Nanobody design against a Ramlibacter ATP-binding protein

A methionine set between two glycines, on a loop just ahead of a helix, is the most distinctive residue of this site on an ATP-binding protein from Ramlibacter. Every structure and outcome described here is computed, and none is measured.

Target: MQDLEFSLPATLADVAQATQRVRDWLPAWLDTGERDAVELALAEALTNIVEHGYAGLLPQDIRVRLVDRPGALEVDVWDRGHPIPLRRLEEADDTTFQFDPTDLEALPEGGMGLALIKAAFQEVRYRRRQGVNRLHLVRRM

Starting nanobody: EVQLVESGGGLVQTGDSLRLSCAASGSISPDYVAAWFRQAPGKQRELVARVFPNGSTGYADFAKVRFTISRDTAKQTVYLQMSSLRPEDTAVYYCAVISDRKLYWGQGTQVTVSS

The two are predicted to dock like this:
């Protein structure tokens, strides 16, 4: 299976189209309930970027990549909006932060999409470097 | 296997209220995420509201003022209180739960709002 990689404008209409495109690509080892969980989590992640990441900014494209590798699905989302407002992201150009996937109460109010992502993915990693935010997600078999 | 059963739908008039219920059968993790979606004829299914394990909620713009999601964890039941209903709220309403990284759907309950 070839990787899926694309960019989308930061609009809610394009988020809807992007999540459908991802769902159609998802590998066969995910059953229906697992595919639905991944799709919903990505829709919430992308919606958060559109509604909160680019609040007060000129929107820029969001880049998405999915990789089906042995034993895991990997997902990357890149944007240039405001970073997720976590305690560990107080300083710009900071190091990589690891989210605790079990600590849903640590999420800021504007980070509701991340809580849903944590419900669907075993590994969630977020970092900001040179003005680019990267969200990296892993779902294991 | 988890099964979700919605109830509380029906035919009502503009301005009425309805309370939808969604009861889960089977064992689900107490830290589940729950949501309500709706689908009008010929349209895509859209998120209405969601509630997370810590009690925080999120709503679509059309629902923020008029609808309230809640749950009773002991009964494994999720609710959607709908007020000031309008004809455009006419749709099949679906309950959804994420538990143990799987998403489960109910069969849906019809809500029809007459003018």
């Amino acid at each position: 299976m070839q990787d899926l990689e694309f960019s989308l404008p930061a609009t809610l209409a394009d988020v809807a189209q992007a999540t459908q495109r991802v769902r159609d690509w998802l590998p066969a080892w995910l059953d229906t309930g697992e595919r639905d969980a991944v799709e919903l989590a990505l829709a919430e992640a992308l919606t958060n970027i559109v509604e909160h990441g680019y609040a007060g900014l000129l929107p820029q494209d969001i880049r998405v990549r999915l990789v089906d590798r042995p034993g895991a699905l990997e997902v990357d989302v890149w944007d240039r909006g405001h970073p997720i407002p976590l305690r560990r992201l107080e300083e710009a150009d900071d190091t990589t932060f690891q989210f605790d996937p079990t600590d849903l109460e640590a999420l800021p109010e504007g980070g509701m999409g991340l809580a849903l992502i944590k419900a669907a993915f075993q590994e969630v990693r977020y970092r900001r470097r040179q003005g680019v935010n990267r969200l990296h997600l892993v779902r294991r078999m | 296997e988890v099964q979700l059963v919605e109830s509380g739908g029906g035919l009502v008039q503009t301005g009425d209220s309805l309370r939808l219920s969604c009861a889960a059968s089977g064992s689900i993790s107490p830290d589940y995420v729950a949501a309500w979606f709706r689908q009008a004829p010929g349209k895509q299914r859209e998120l209405v509201a969601r509630v997370f394990p810590n009690g925080s909620t999120g709503y679509a713009d059309f629902a923020k003022v008029r609808f309230t999601i809640s749950r009773d964890t002991a009964k494994q039941t999720v609710y959607l209180q709908m007020s000031s209903l309008r004809p455009e709220d006419t749709a099949v309403y679906y309950c959804a739960v994420i538990s143990d990284r799987k998403l489960y759907w109910g069969q849906g309950t019809q809500v029809t709002v007459s003018s």

Residues are numbered sequentially along each chain, without an antibody numbering scheme. Each step changes the binder and is judged against the incumbent, the best design so far.

Once isoleucine is put in place of Val33 in CDR1, the binder is predicted to grip the target more tightly. The starting design has no reliable bound pose, whereas Ile33 settles against the target's Leu116. The extra carbon probably helps it reach that hydrophobic helix residue. This design becomes the incumbent.

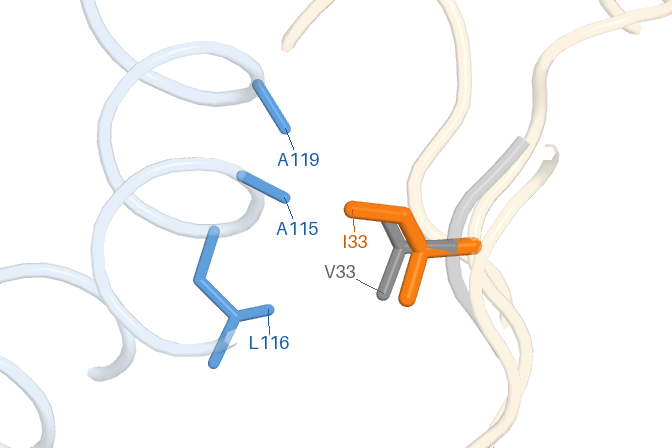
Isoleucine in place of Val33 near the target's Ala115, Leu116 and Ala119, with the old side chain gray, the new one orange and target residues blue. Throughout, dashed lines are the polar contacts of just the one model drawn; a bond that most other predictions lack is treated as absent in the text.

Swapped into the incumbent, glycine in place of Arg101 in CDR3 severely impairs predicted binding. The arginine lies against the target's Ala119 and Gln122 and hydrogen-bonds to Arg139 through its backbone. Glycine has no side chain to pack, and no convincing pose emerges.

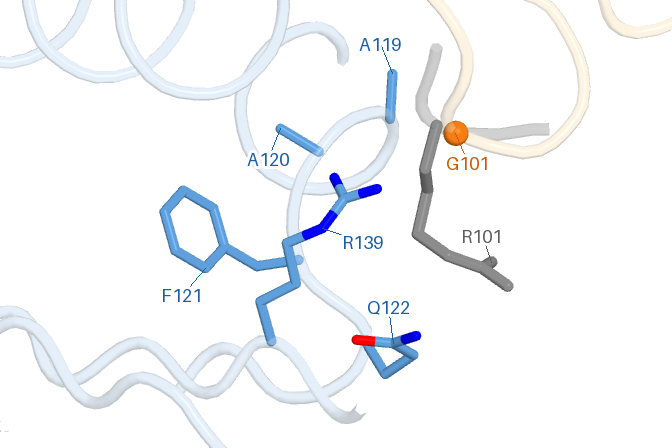
Glycine in place of Arg101, laid onto the earlier pose, near the target's Ala119, Gln122 and Arg139.

Tryptophan in place of Arg101 is predicted to hurt binding badly, again leaving the pose unresolved. Bulk alone seems insufficient, perhaps because a rigid ring cannot follow the surface as arginine's flexible chain does. Arg101 stays.

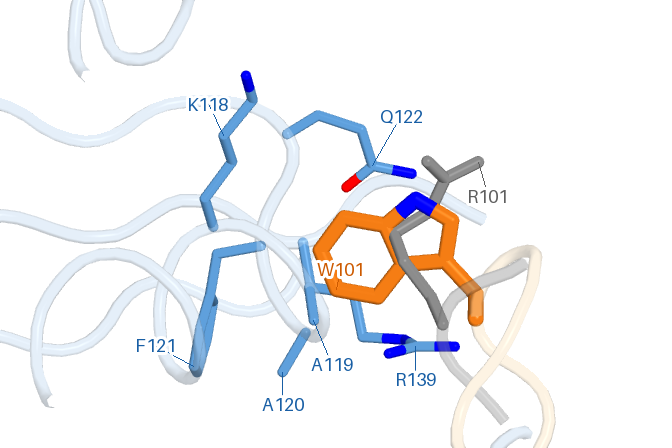
Tryptophan in place of Arg101, laid onto the earlier pose, near the target's Ala119, Gln122 and Arg139.

With serine in place of Thr57, threonine in place of Ile98, serine in place of Arg101 and valine in place of Leu103, the modelled grip is far looser. In the incumbent, Thr57 of CDR2 grazes the target's Met112, and Ile98 of CDR3 brushes Leu40, Leu116 and Ala119. Leu103, also in CDR3, shares a backbone hydrogen bond with the target's Gly33 and rests on Asp36, Ala37 and Leu40. The variant has no dependable pose, and this step cannot apportion the blame.

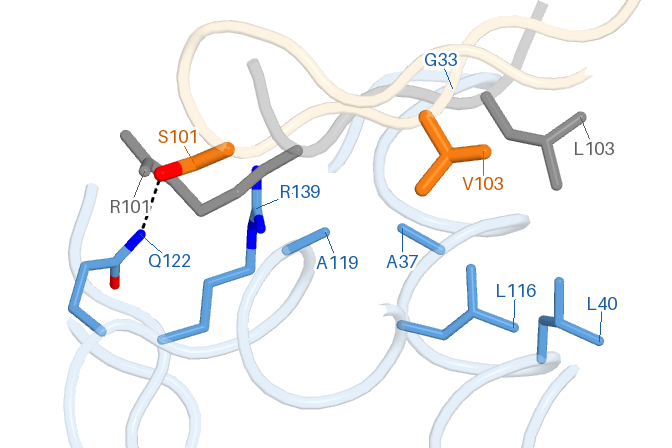
Serine in place of Arg101 and valine in place of Leu103, near the target's Gly33, Ala37, Leu40, Gln122 and Arg139.

Glutamine in place of Ile33 impairs predicted binding. The contact with the target's Leu116 gives way to an uncertain pose, plausibly because a polar amide is a poor partner for leucine.

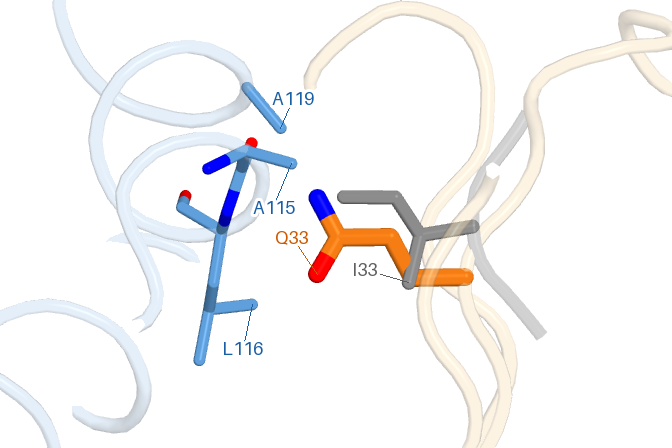
Glutamine in place of Ile33, near the target's Ala115, Leu116 and Ala119.

Valine in place of Leu103, on its own, is predicted to hurt binding greatly. No firm pose remains, so this change suffices for a loss like that of the combined step. Shorter and branched next to the backbone, valine may fit poorly over the target's Asp36, Ala37 and Leu40.

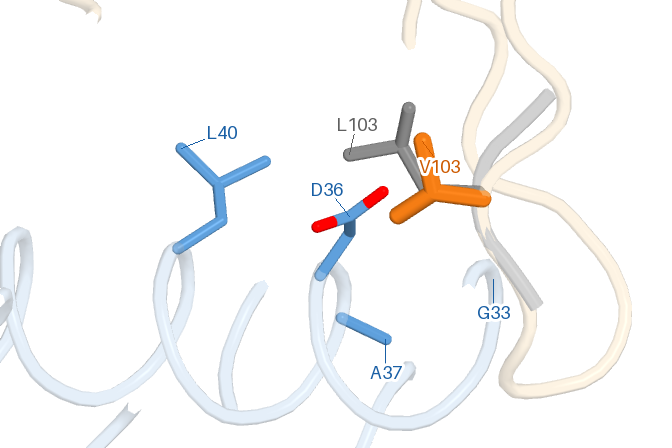
Valine in place of Leu103, near the target's Gly33, Asp36, Ala37 and Leu40.

Once leucine stands in place of Ile98, the binder is expected to hold the target more tightly. Isoleucine's glancing contacts become real packing on the target's Leu116 and Ala119. The two side chains are the same size, so moving the branch outward probably improves the fit. Leu98 joins the incumbent.

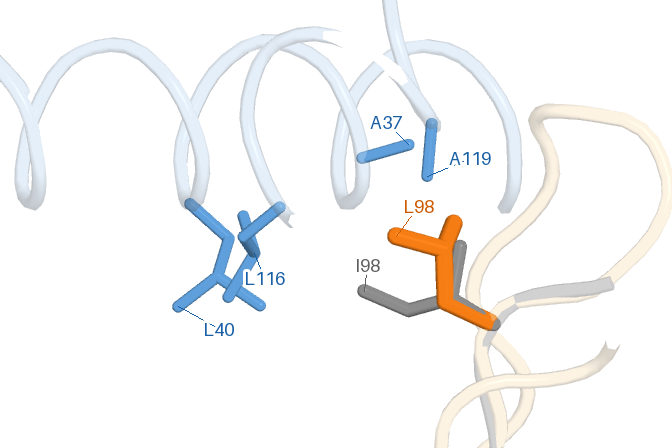
Leucine in place of Ile98, near the target's Ala37, Leu40, Leu116 and Ala119.

Swapped into this newer incumbent, glycine in place of Arg101 impairs predicted binding. The backbone hydrogen bond to the target's Arg139 survives, and the binder's Phe52 gains contact with Leu116, but arginine's packing on Ala120 and Gln122 disappears. The side chain appears to matter beyond the backbone bond.

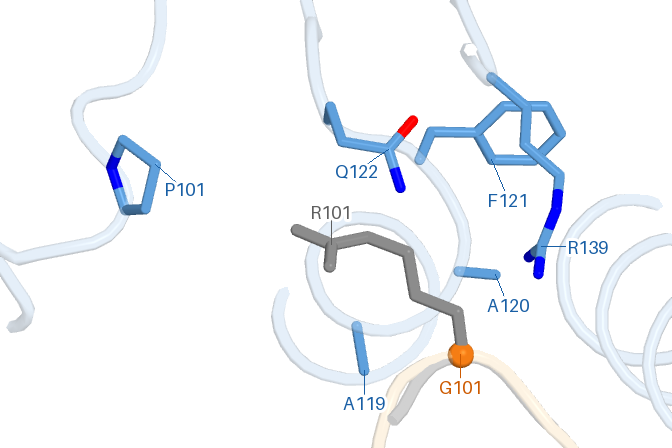
Glycine in place of Arg101, near the target's Ala120, Gln122 and Arg139.

Aspartate in place of Leu103 is predicted to hurt binding severely, and no credible pose is found. It would put a negative charge beside the target's Asp36 and remove hydrophobic cover from Ala37 and Leu40, both likely penalties.

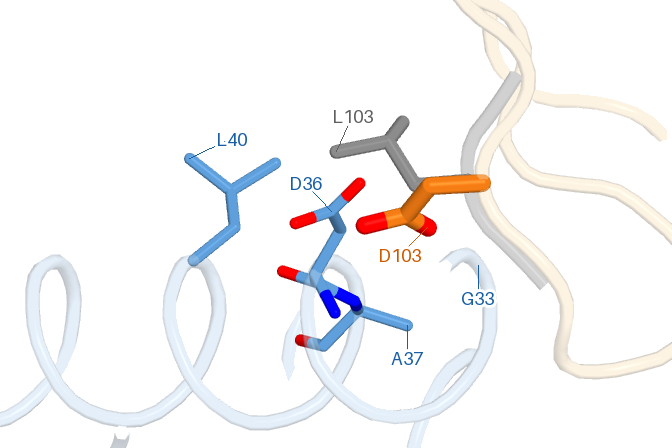
Aspartate in place of Leu103, laid onto the earlier pose, near the target's Gly33, Asp36, Ala37 and Leu40.

With aspartate in place of Phe52 in CDR2, the computed grip is tighter. The ring lies on the target's Met112 and Ala115, while aspartate only skims Ala115. Elsewhere, the binder's Ile33 gains Ala115 and its Leu47 gains Met112, though its Arg50 loses a salt bridge to Glu44. Removing the ring may let neighbours settle closer, but these mixed contacts do not fully explain the gain. Asp52 is carried forward.

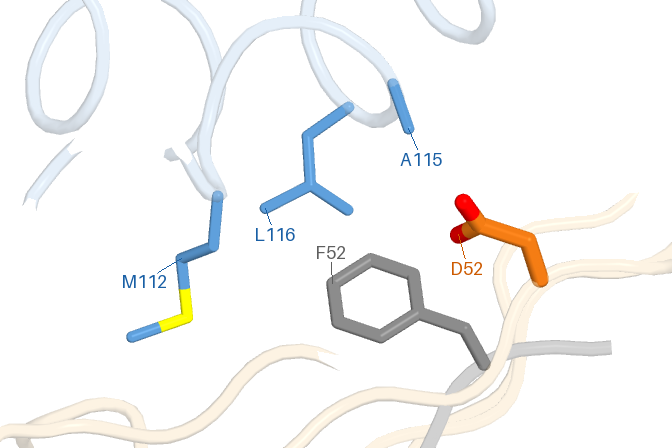
Aspartate in place of Phe52, near the target's Met112, Ala115 and Leu116.

Tyrosine in place of Lys102 in CDR3 leaves predicted binding about unchanged. Lysine forms a salt bridge with the target's Asp31 and lies along Gly33 and Glu34. Tyrosine packs against all three and hydrogen-bonds to the Gly33 backbone, which apparently offsets the lost charge pair. The incumbent keeps lysine.

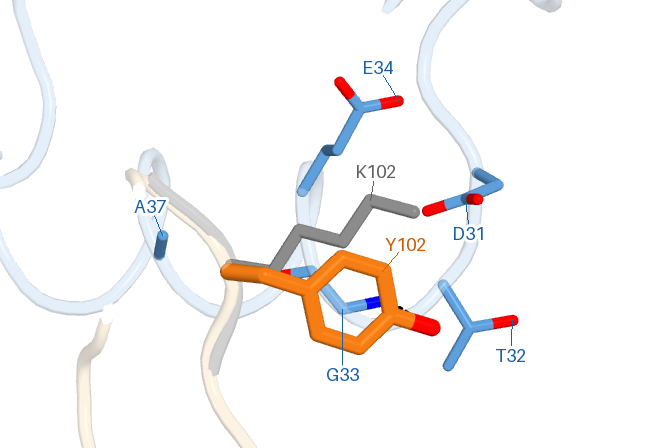
Tyrosine in place of Lys102, near the target's Asp31, Gly33 and Glu34.

Together, asparagine in place of the binder's Asp31, asparagine in place of Pro53, aspartate in place of Asn54 and leucine in place of Ser99 are predicted to help binding. These positions, spread over the three CDRs, make no steady target contact before or after. The binder's Asp52 now presses on the target's Ala115, while Leu47 leaves Met112 and Leu98 leaves Leu116. The contacts do not account for the improvement, and no single change can be credited. All four enter the incumbent.

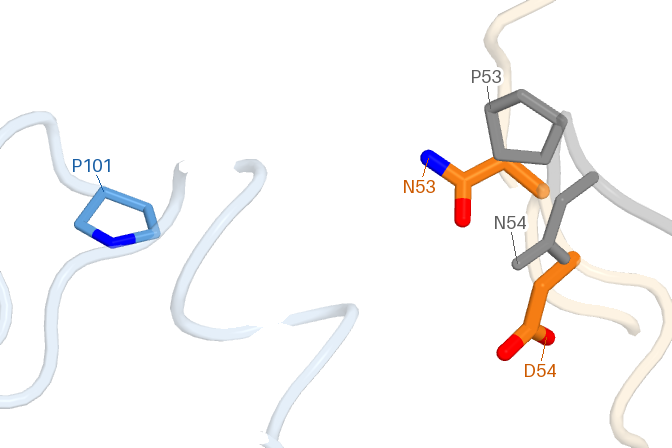
Aspartate in place of Asn54 and asparagine in place of Pro53, with the target's Pro101.

Once valine is in place of Lys102, the binder is expected to grip far more loosely. Valine touches only the target's Gly33, giving up the Asp31 salt bridge and the Glu34 contact. Since tyrosine is tolerated, reach probably matters more here than charge.

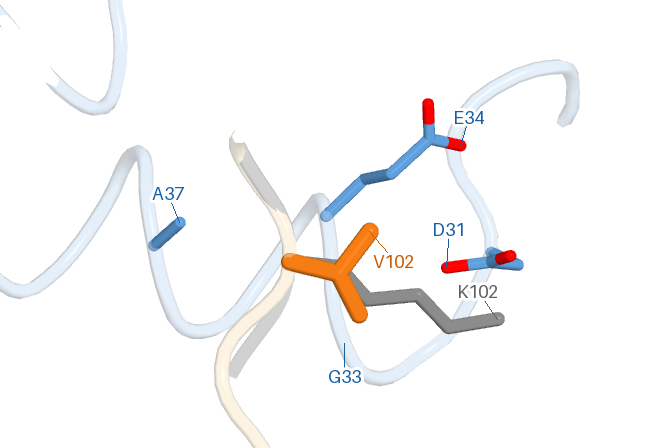
Valine in place of Lys102, near the target's Asp31, Gly33 and Glu34.

Swapped into the incumbent, proline in place of Lys102 sharply impairs predicted binding, with no trustworthy pose. Proline is also short, and it may distort the backbone next to Leu103's hydrogen bond with the target's Gly33.

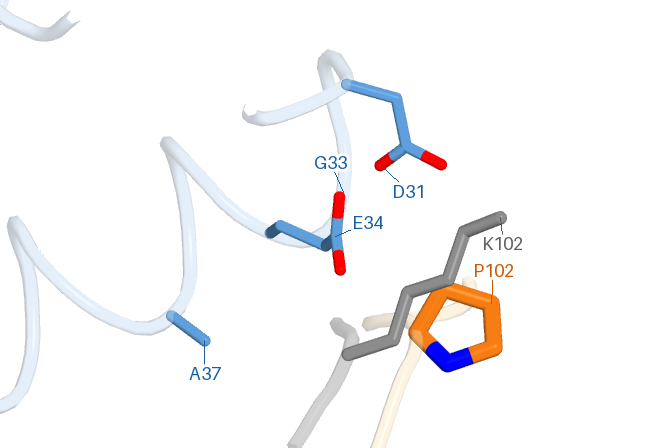
Proline in place of Lys102, laid onto the earlier pose, near the target's Asp31, Gly33 and Glu34.

Aspartate in place of Pro30, aspartate in place of Asn31, asparagine in place of Asp100 and valine in place of Lys102 are together predicted to hurt binding greatly. The first three positions have no lasting target contact either way. Valine again keeps only the target's Gly33, and the pose shifts. Valine alone is already costly, and its companions do not rescue it.

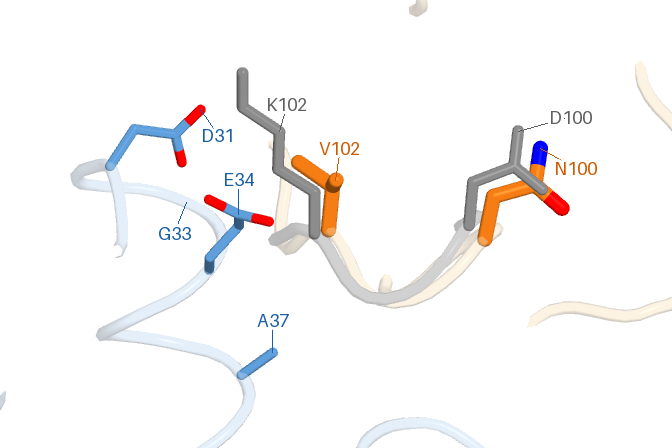
Valine in place of Lys102 and asparagine in place of Asp100, near the target's Asp31, Gly33 and Glu34.

With glutamine in place of Leu103, the modelled hold is far weaker and the pose indeterminate. Leucine in this incumbent bonds to the target's Gly33 backbone and covers Asp36 and Ala37. Even an uncharged polar group seems ill suited to that spot.

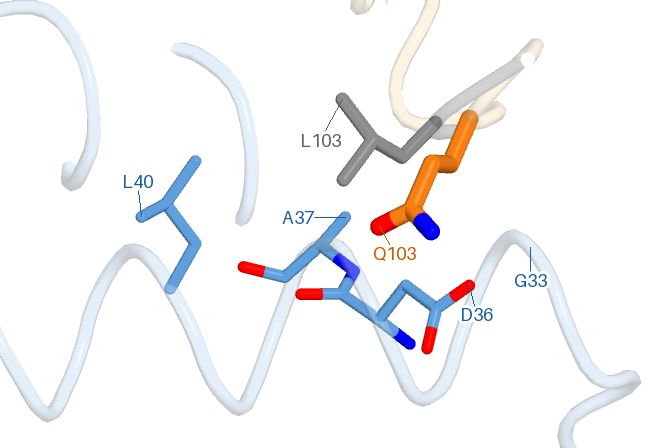
Glutamine in place of Leu103, laid onto the earlier pose, near the target's Gly33, Asp36, Ala37 and Leu40.

Tyrosine in place of Leu103 greatly impairs predicted binding. It keeps leucine's contacts and adds the target's Leu40. The binder's Trp105 also gains Leu40 and Leu47 regains Met112, while Asp52 loses Ala115. The contacts do not explain so large a drop, and the incumbent keeps leucine.

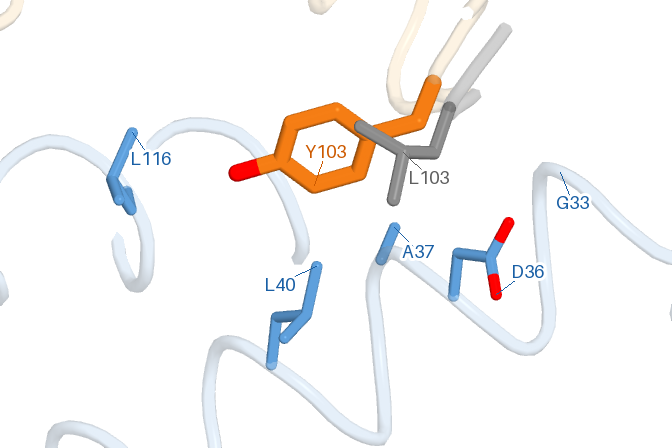
Tyrosine in place of Leu103, near the target's Gly33, Asp36, Ala37 and Leu40.

Valine in place of Ile33 is predicted to hurt binding. It still meets the target's Leu116 but loses Ala115, and a new hydrogen bond from the binder's Arg50 to the target's Gly111 backbone does not compensate. Isoleucine's extra length again appears useful, and it stays.

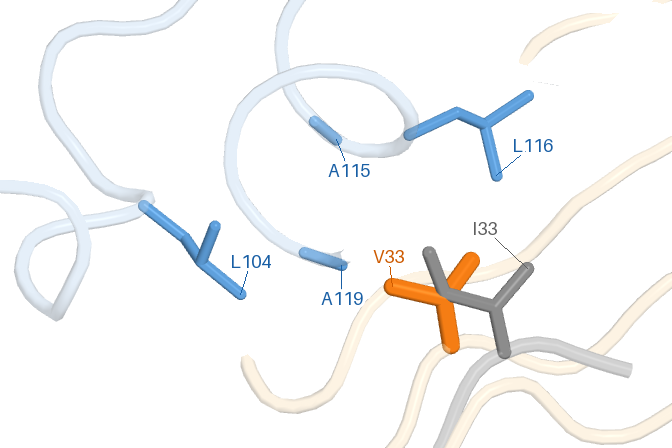
Valine in place of Ile33, near the target's Ala115, Leu116 and Ala119.

The best design overall carries Asn31, Ile33, Asp52, Asn53, Asp54, Leu98 and Leu99. Its predicted binding is far better than that of the start, although the modelled interface is only moderately confident.

Final nanobody: EVQLVESGGGLVQTGDSLRLSCAASGSISPNYIAAWFRQAPGKQRELVARVDNDGSTGYADFAKVRFTISRDTAKQTVYLQMSSLRPEDTAVYYCAVLLDRKLYWGQGTQVTVSS

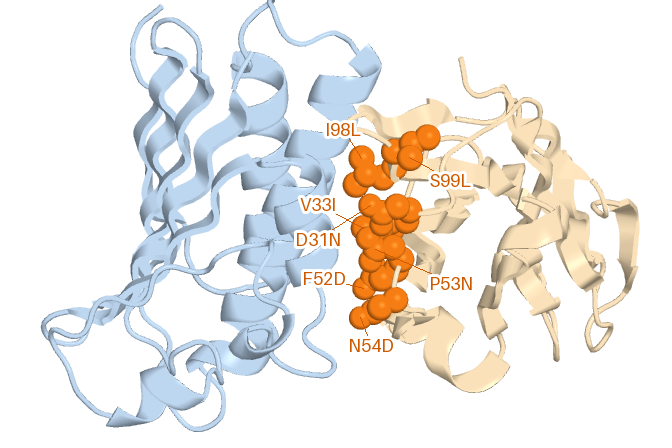
The final complex, with the target pale blue, the binder pale orange and side chains that differ from the start as orange spheres.

The predictions favor hydrophobic side chains of the right shape against the target's helices: isoleucine at binder position 33 on Ala115 and Leu116, and leucine at 98 on Ala37 and Ala119. They prefer aspartate to phenylalanine at 52, beside Ala115. The binder's Arg50 pairs with Glu44 in the final model and lies on Leu116, while framework Phe37 covers Leu40 and Trp105 hydrogen-bonds to Asp36, though none of these three is tested by a change.

In CDR3, the predictions favor arginine at 101, with its side chain on the target's Ala120 and Gln122 and its backbone bonded to Arg139. Position 102 does best with lysine or tyrosine, long enough to reach the target's Asp31 and Glu34, and 103 with leucine, on Asp36 and Ala37 and backbone-bonded to Gly33. They disfavor valine or glutamine at 33, glycine or tryptophan at 101, valine or proline at 102, and valine, aspartate, glutamine or tyrosine at 103, even where the replacement adds contacts.